# An antibody Fv against the helix and strand face of arsenate reductase

The surface that this Fv covered on Streptomyces arsenate reductase was built from helices, a short strand and the loops around them. Hydrophobic side chains lay beside accessible strand backbone, with charged residues, mostly acidic, on either side. Every structure and binding outcome described here came from computational prediction, and none was measured.

Target sequence: MTQVEDGFSRTVDPMEIWINPACSKCRSAISLLDAEGAEYTVRRYLEDVPSEDEIREVLDRLGLEPWDITRTQEAAAKELGLKEWARDDSSRDRWITALTEHPKLIQRPIITADDGSAVVGRTEDAVRDALARK

Starting Fv: VH: QVQLVQSGAEVKKPGASVKVSCKASGYTFTDSIMHWVRQAPGQGLEWMGRIIIEIDSPKYAPRLQDRVTMTRDTSTSTVYMELSSLRSEDTAVYYCARNPGYIGSGVPPFDYWGQGTTVTVSS VL: DVVMTQSPLSLPVTLGQPASISCKSSQSLLLAGRVNLLNWFQQRPGQSPRRLIYKASDRASGVPDRFSGSGSGTDFTLKISRVEAEDVGVYYCMQSLKSPWTFGQGTRLEIK

Folding the sequences together gives this model.
């Protein structure tokens, strides 16, 4: 729920978590958020695939490059030859396109915190830190 | 308790390479990001780059990108920084510094620092 | 690169008196318009740097409450309410919003 309106106080964006339910790290993150009584929305990014613009925004909130959130052990990574791709500004869009075309490549879970920052929530500390960001 | 223990002082000639190690203990090594920061004598601090340990993903300061390599060995919980084509202006104390436990820009940086490794480049 | 400019570069202070260090960035350090990714470090003589402040105003664990940080966007301040002898050293601000991460030049605090 994001609303930017003329002259009114802005509402805080709710926490959002990008998950794959089959991923143990995602299940651990959800369990922790539920135990803490957190309010959050869920994005099943394999079913509701992020656009390139959504990937760009998440990368900005993470402070990371697309290859920093790419799961290179995936079959798609090997098929594309991602090991040999350049990791520079000129190749950035190519990596982002690959993430949208092959969403299994996306590292997870990704948590967008209430303060607008983001983390990759693969540890209990990361999830607790995201929860504390207001 | 977290410790970052670096390799000993090095003396090198111009044109050589140096490889500094940083051995971590007291936490889950793969849950961290390791940074390298150097300090020339009497000068300030310069960020050199970092490596995301879990995914072996380095990123370097553009000024050093052609000469620096950062690697890690998860079996020994050790990060390495190698600087090639050394010049006298590379004389500095080199520090490893840790970001705790997860990936993201909101991470409070550098909660633990190594003791520093003096590298002297002289002819 | 984001340029970080500290002032003063040399800060002699009488024991027990306050100290104030300014840090200015060449561009805003606000992530998503909300959190300032500005950090302060202390380096005592002969020691590795030590984290004092993160997110512009959050005190790191073990840092005495006489240290405080403030500011937003491009203008930040580190204050020491009552300088003690152990506060001698060089203080650095650092931005962690944009790669490469960059430090200010440092402010040397000395007891006069």

Numbering runs sequentially along each chain and follows no antibody scheme. Binder residues are marked heavy or light, and unmarked residues belong to the target. Each step made one or two swaps in the template, meaning the best design up to that point.

## CDR-H3 and CDR-L1 along the strand

The first step was heavy I103L in CDR-H3, where the isoleucine had rested against target L64 and V120 and shared a main-chain hydrogen bond with V120. Incorporating the swap was predicted to boost affinity, and this design became the template. Leucine kept the same partners and the same bond, so the contacts did not explain the gain. Moving the branch away from the backbone may simply have eased the fit.

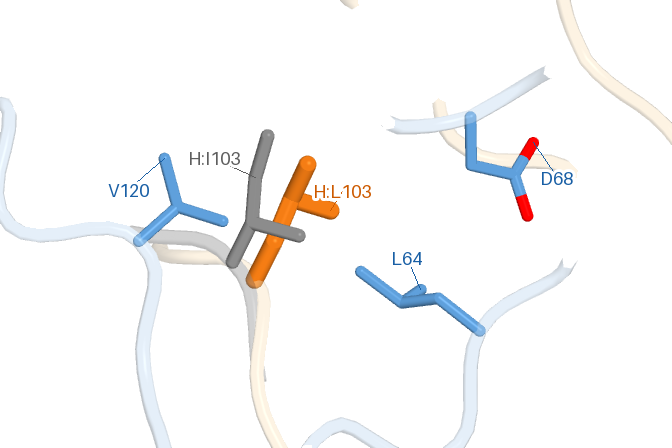
Heavy I103L beside target L64, D68 and V120, with the old side chain gray, the new one orange and target residues blue. In every panel, a dashed line is a polar contact in that particular model; the text follows the consensus of the predictions, so the two can differ.

The next step paired heavy Y102M with light R34D in CDR-L1. The tyrosine had lain across V119, D125, A126 and D129, hydrogen bonding to D129, while the arginine had met D115 and bonded to the backbone of D114. With both swaps in place, modelled binding was far weaker than for the template, and they were dropped. Methionine lost D125 and the hydrogen bond, and aspartate found no lasting partner. A carboxylate probably suited the acidic D114 and D115 poorly, although either swap could have done the damage.

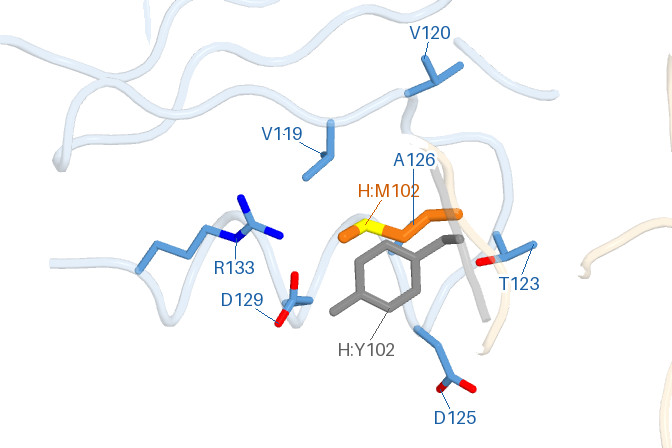
Heavy Y102M with target V119, D125, A126 and D129.

Light V35L then enlarged a CDR-L1 valine that had only grazed D115. Predicted affinity stayed about where it was, and the template was kept. Leucine reached toward S117 and R133 as well as D115, but apparently too lightly to matter.

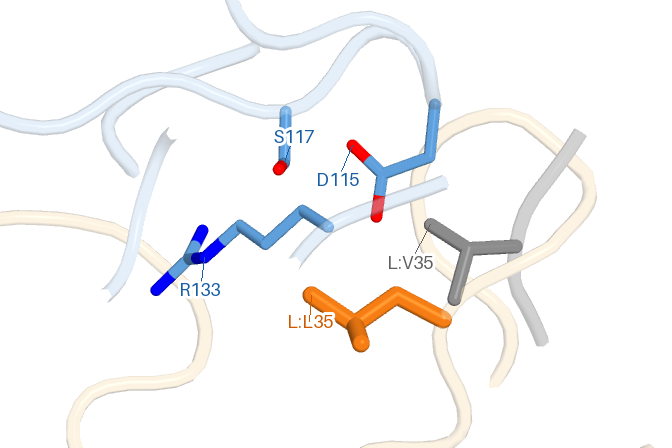
Light V35L near target D115, S117 and R133.

## The charged flanks

In CDR-H2, heavy R50G and heavy S57T replaced a salt bridge partner and a hydrogen bond partner of D68, respectively. The double mutant roughly preserved computed binding and was not carried forward. Glycine made no stable contact, and threonine just brushed W67, T72 and R87. Neighbours seemed to compensate: heavy K59 took up a salt bridge with D68, heavy E54 settled against R122, and the backbone of heavy I55 bonded to T72.

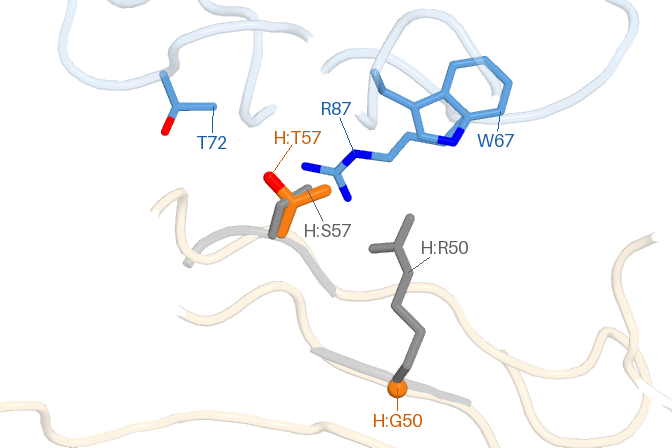
Heavy S57T and heavy R50G near target W67, T72 and R87, with the old binder laid onto the new pose.

On the other flank, light V35K put a positive charge in place of the valine that skimmed D115. Carrying it, the Fv was predicted to bind worse than the template, so valine stayed. Lysine formed no persistent contact despite the nearby acid. It may have paid a price for shedding water without earning a salt bridge, a cost that neutral leucine would have avoided.

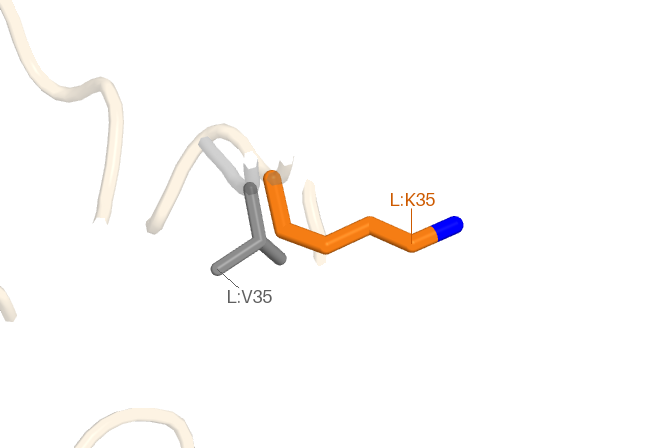
Light V35K, with the old binder laid onto the new pose and no target residue close enough to draw.

Heavy K59D came together with heavy G104Y. The lysine had formed a salt bridge with E65, and the CDR-H3 glycine had sat lightly against L62, A118 and V119. This pair greatly weakened predicted affinity and was discarded. Aspartate only grazed R87, the new tyrosine only grazed L64, and the pose shifted. Heavy Y102 left V119, D125 and A126 for V120 and R122, while heavy S105 came against G63. Repulsion from E65 and too much bulk near the strand were both plausible causes.

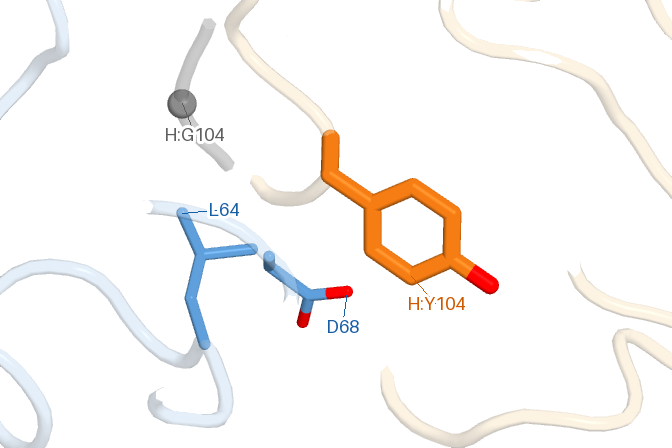
Heavy G104Y near target L64 and D68, with the old binder laid onto the new pose.

## The tip of CDR-H3

Heavy L103M and heavy S105Q followed. The leucine had held L64 and V120. The serine had leaned on L62, hydrogen bonded to the backbone of R61, and used its own backbone to bond with R133 and the main chain of L62 and A118. Incorporating both swaps hardly altered expected affinity, and the template stood. Methionine reproduced the leucine contacts. Glutamine kept the bonds to L62 and R133, gave up the others, and lay along R61, L62 and G63, perhaps an even trade of hydrogen bonding for packing.

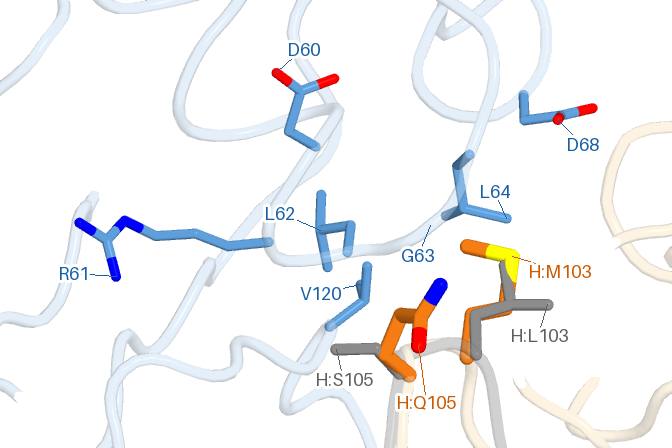
Heavy S105Q and heavy L103M with target R61, L62, G63, L64 and V120.

Heavy S105P replaced the same serine, with its bonds to R61, L62, A118 and R133. With proline in place, computed binding was far weaker than for the template, and the swap was rejected. The Fv could not be placed reliably, so no new contacts could be read. Proline lacks an amide hydrogen and restricts the main chain, which probably mattered at a position that bonded so much through its backbone.

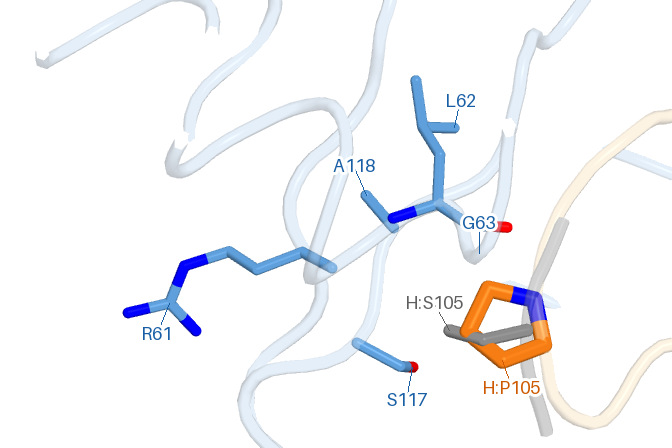
Heavy S105P with target R61, L62, G63, S117 and A118.

Another step changed that serine again, as heavy S105D, alongside heavy S57F at the serine bonded to D68. Predicted affinity fell steeply, and neither swap was kept. Once more there was no trustworthy pose. Aspartate may have been unwelcome among backbone carbonyls, where neutral glutamine had been tolerated, or phenylalanine may have crowded D68.

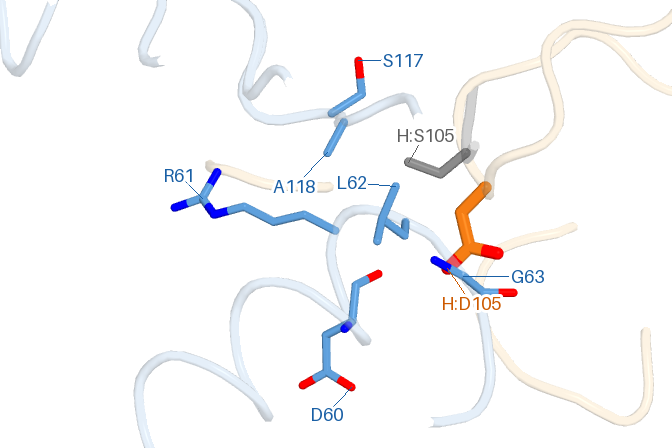
Heavy S105D near target D60, R61, L62 and A118, with the variant laid onto the earlier design's pose.

Heavy R50L and heavy L103F altered the arginine paired with D68 and the leucine seated on L64 and V120. In this mutant, modelled binding was greatly diminished, and the template remained. Heavy L50 had no steady partner, whereas phenylalanine kept the old packing and main-chain bond. Heavy K59 gained a salt bridge to D68 and heavy D31 one to K25, but heavy Y102 lost V119. Since losing the arginine had been tolerated earlier, the rigid ring was a reasonable suspect, though leucine at heavy 50 was never tested alone.

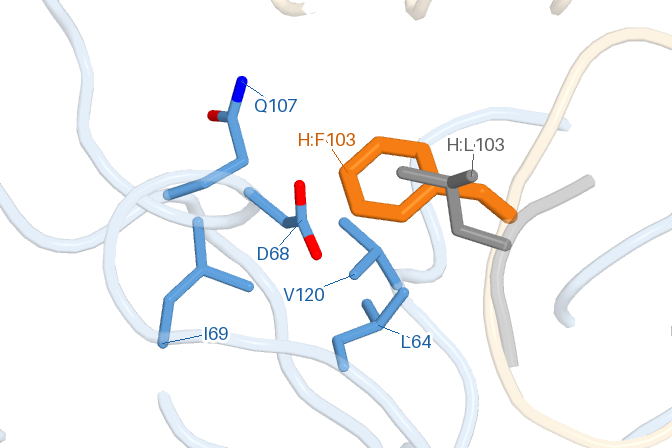
Heavy L103F among target L64, D68, I69, Q107 and V120.

## The light chain edge and the shoulders of CDR-H3

Heavy G101Y was combined with a second try of light V35L. The glycine had no stable contact in the template, and the valine only skimmed D115. Carrying both, the Fv was predicted to bind better, and it became the template. Tyrosine lightly touched D125 and D129, and leucine now rested against D115. Light L31 gained R61, light R34 drew near that same positive residue, and heavy Y102 lost its V119 contact and D129 hydrogen bond. Because light V35L alone had been neutral, the tyrosine appeared necessary, by itself or with the leucine, though its faint contacts did not show why.

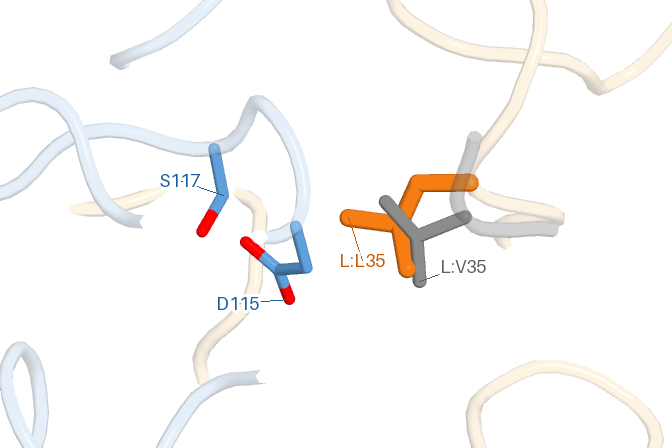
Light V35L beside target D115 and S117.

Light L31W and light K55H came next. The leucine had packed against R61 and S117, and the CDR-L2 lysine had formed a salt bridge with D115 while lying close to the like charge of R133. The pair sharply weakened computed affinity and was set aside. Tryptophan kept the leucine's partners, but histidine made no lasting contact. Heavy S105 lost its bond to R61, while heavy D31 gained T123, heavy Y102 gained V120, and heavy E54 paired with R122. The missing D115 salt bridge or the bulk of the indole may have outweighed those additions.

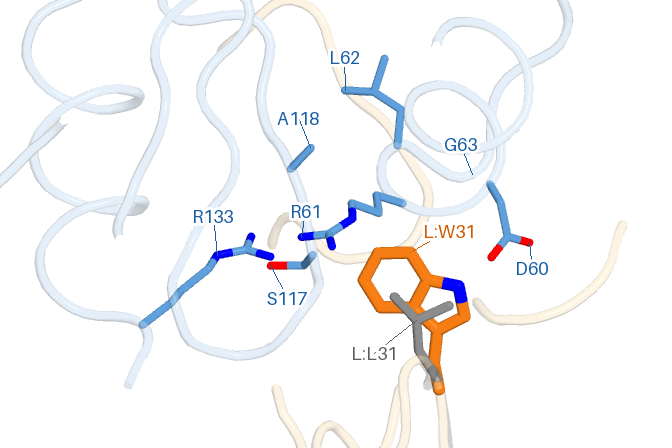
Light L31W near target D60, R61, S117 and R133, with the old binder laid onto the new pose.

Heavy G106R put a long, basic side chain on a CDR-H3 position that had merely brushed S117 and R133. Incorporating it raised predicted affinity, making this design the template. Arginine formed a salt bridge with D60, hydrogen bonded to its backbone, and lay against L62, G63 and S117. Light L31 also reached D60, although heavy S105 lost its bond to R61. The arginine probably filled unused space with its stem while delivering a complementary charge at its tip.

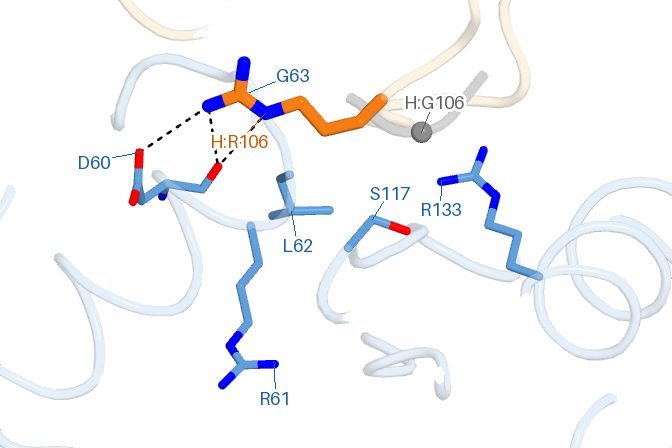
Heavy G106R with target D60, L62, G63 and S117.

Heavy Y102L and heavy S105N changed residues that by now did little at the interface: the tyrosine had no steady contact, and the serine only grazed L62. With both in place, expected binding was about the same as for the template, which was retained. Leucine met D129, while asparagine lay against G63 and bonded to the backbones of L62 and G63. These added contacts brought no evident benefit, perhaps because they only replaced interactions with water.

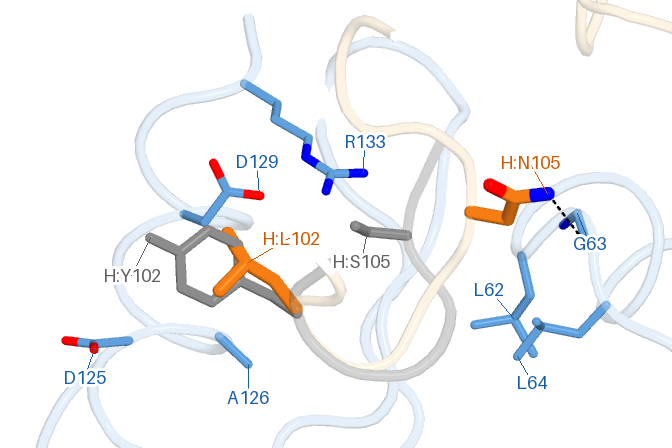
Heavy S105N and heavy Y102L with target L62, G63, D125 and D129.

Heavy G104S added a small side chain to the glycine lying loosely against L62, A118 and V119. Predicted affinity essentially stayed put, and glycine was kept. Serine hydrogen bonded to the backbones of L62 and A118 and touched V119. There seemed to be room for it, but the cost of burying a hydroxyl may have cancelled the new bonds.

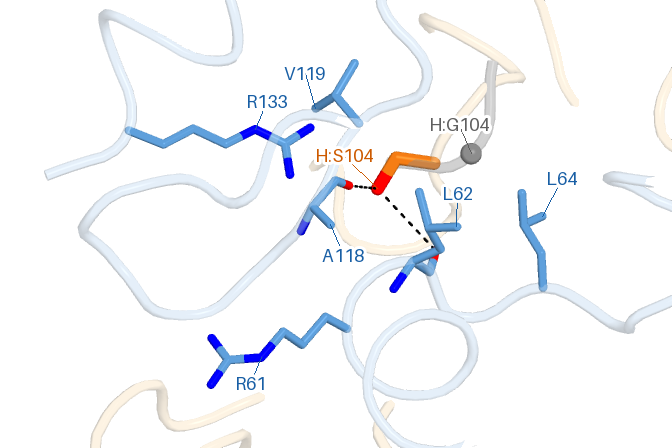
Heavy G104S among target L62, A118 and V119.

Light G33F placed a ring on a CDR-L1 glycine that had no regular contact with the target. The mutant showed diminished binding in the prediction and was not adopted. Phenylalanine reached R10, outside the main site. That contact did not explain the loss, but the loop may have needed the backbone freedom of glycine.

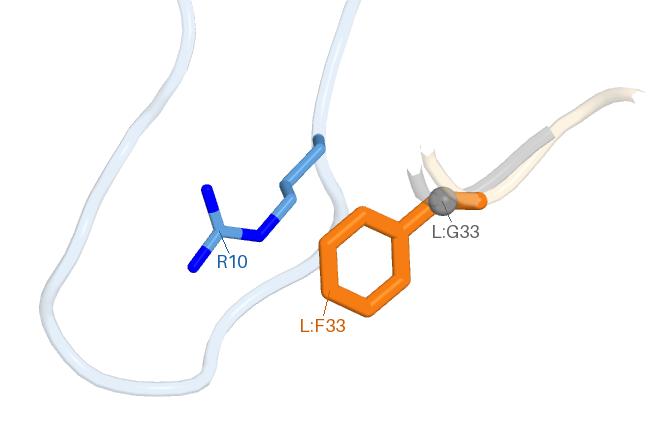
Light G33F beside target R10.

## The whole interface

The best design carried heavy G101Y, heavy I103L, heavy G106R and light V35L. It was predicted to bind far better than the starting Fv, and its interface was modelled with confidence.

Final Fv: VH: QVQLVQSGAEVKKPGASVKVSCKASGYTFTDSIMHWVRQAPGQGLEWMGRIIIEIDSPKYAPRLQDRVTMTRDTSTSTVYMELSSLRSEDTAVYYCARNPYYLGSRVPPFDYWGQGTTVTVSS VL: DVVMTQSPLSLPVTLGQPASISCKSSQSLLLAGRLNLLNWFQQRPGQSPRRLIYKASDRASGVPDRFSGSGSGTDFTLKISRVEAEDVGVYYCMQSLKSPWTFGQGTRLEIK

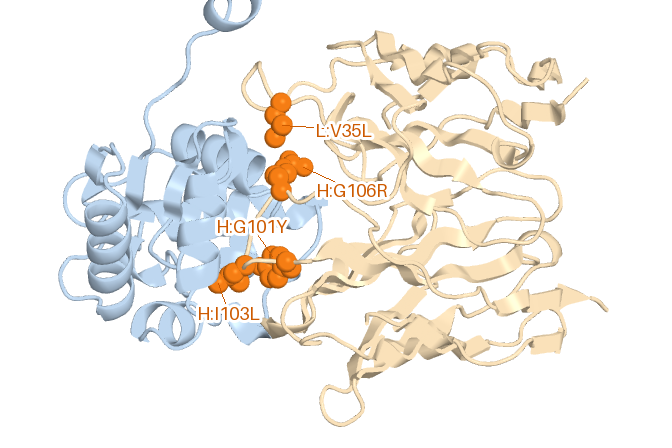
The whole final complex, with the target pale blue, the binder pale orange and side chains that differ from the start as orange spheres.

The predictions favored a CDR-H3 anchored by leucine at heavy 103, packed and backbone bonded to V120, and by arginine at heavy 106, reaching over L62 and G63 to D60. Tyrosine at heavy 101 helped in company with leucine at light 35. In CDR-H2, heavy R50, heavy I52, heavy I55 and heavy S57 surrounded D68, and heavy K59 paired with E65 and D89, so basic residues appeared to suit this flank, with some freedom in their placement. Light L31, light A32 and light R34 covered D60, R61 and the stretch from D115 to S117.

The predictions accepted glycine or serine at heavy 104 and neutral polar residues at heavy 105. They argued against proline at heavy 105, lysine at light 35 and phenylalanine at light 33. More tentatively, because these swaps came in pairs, they disfavored aspartate at heavy 59, heavy 105 or light 34, and aromatic bulk at heavy 57, heavy 103, heavy 104 or light 31.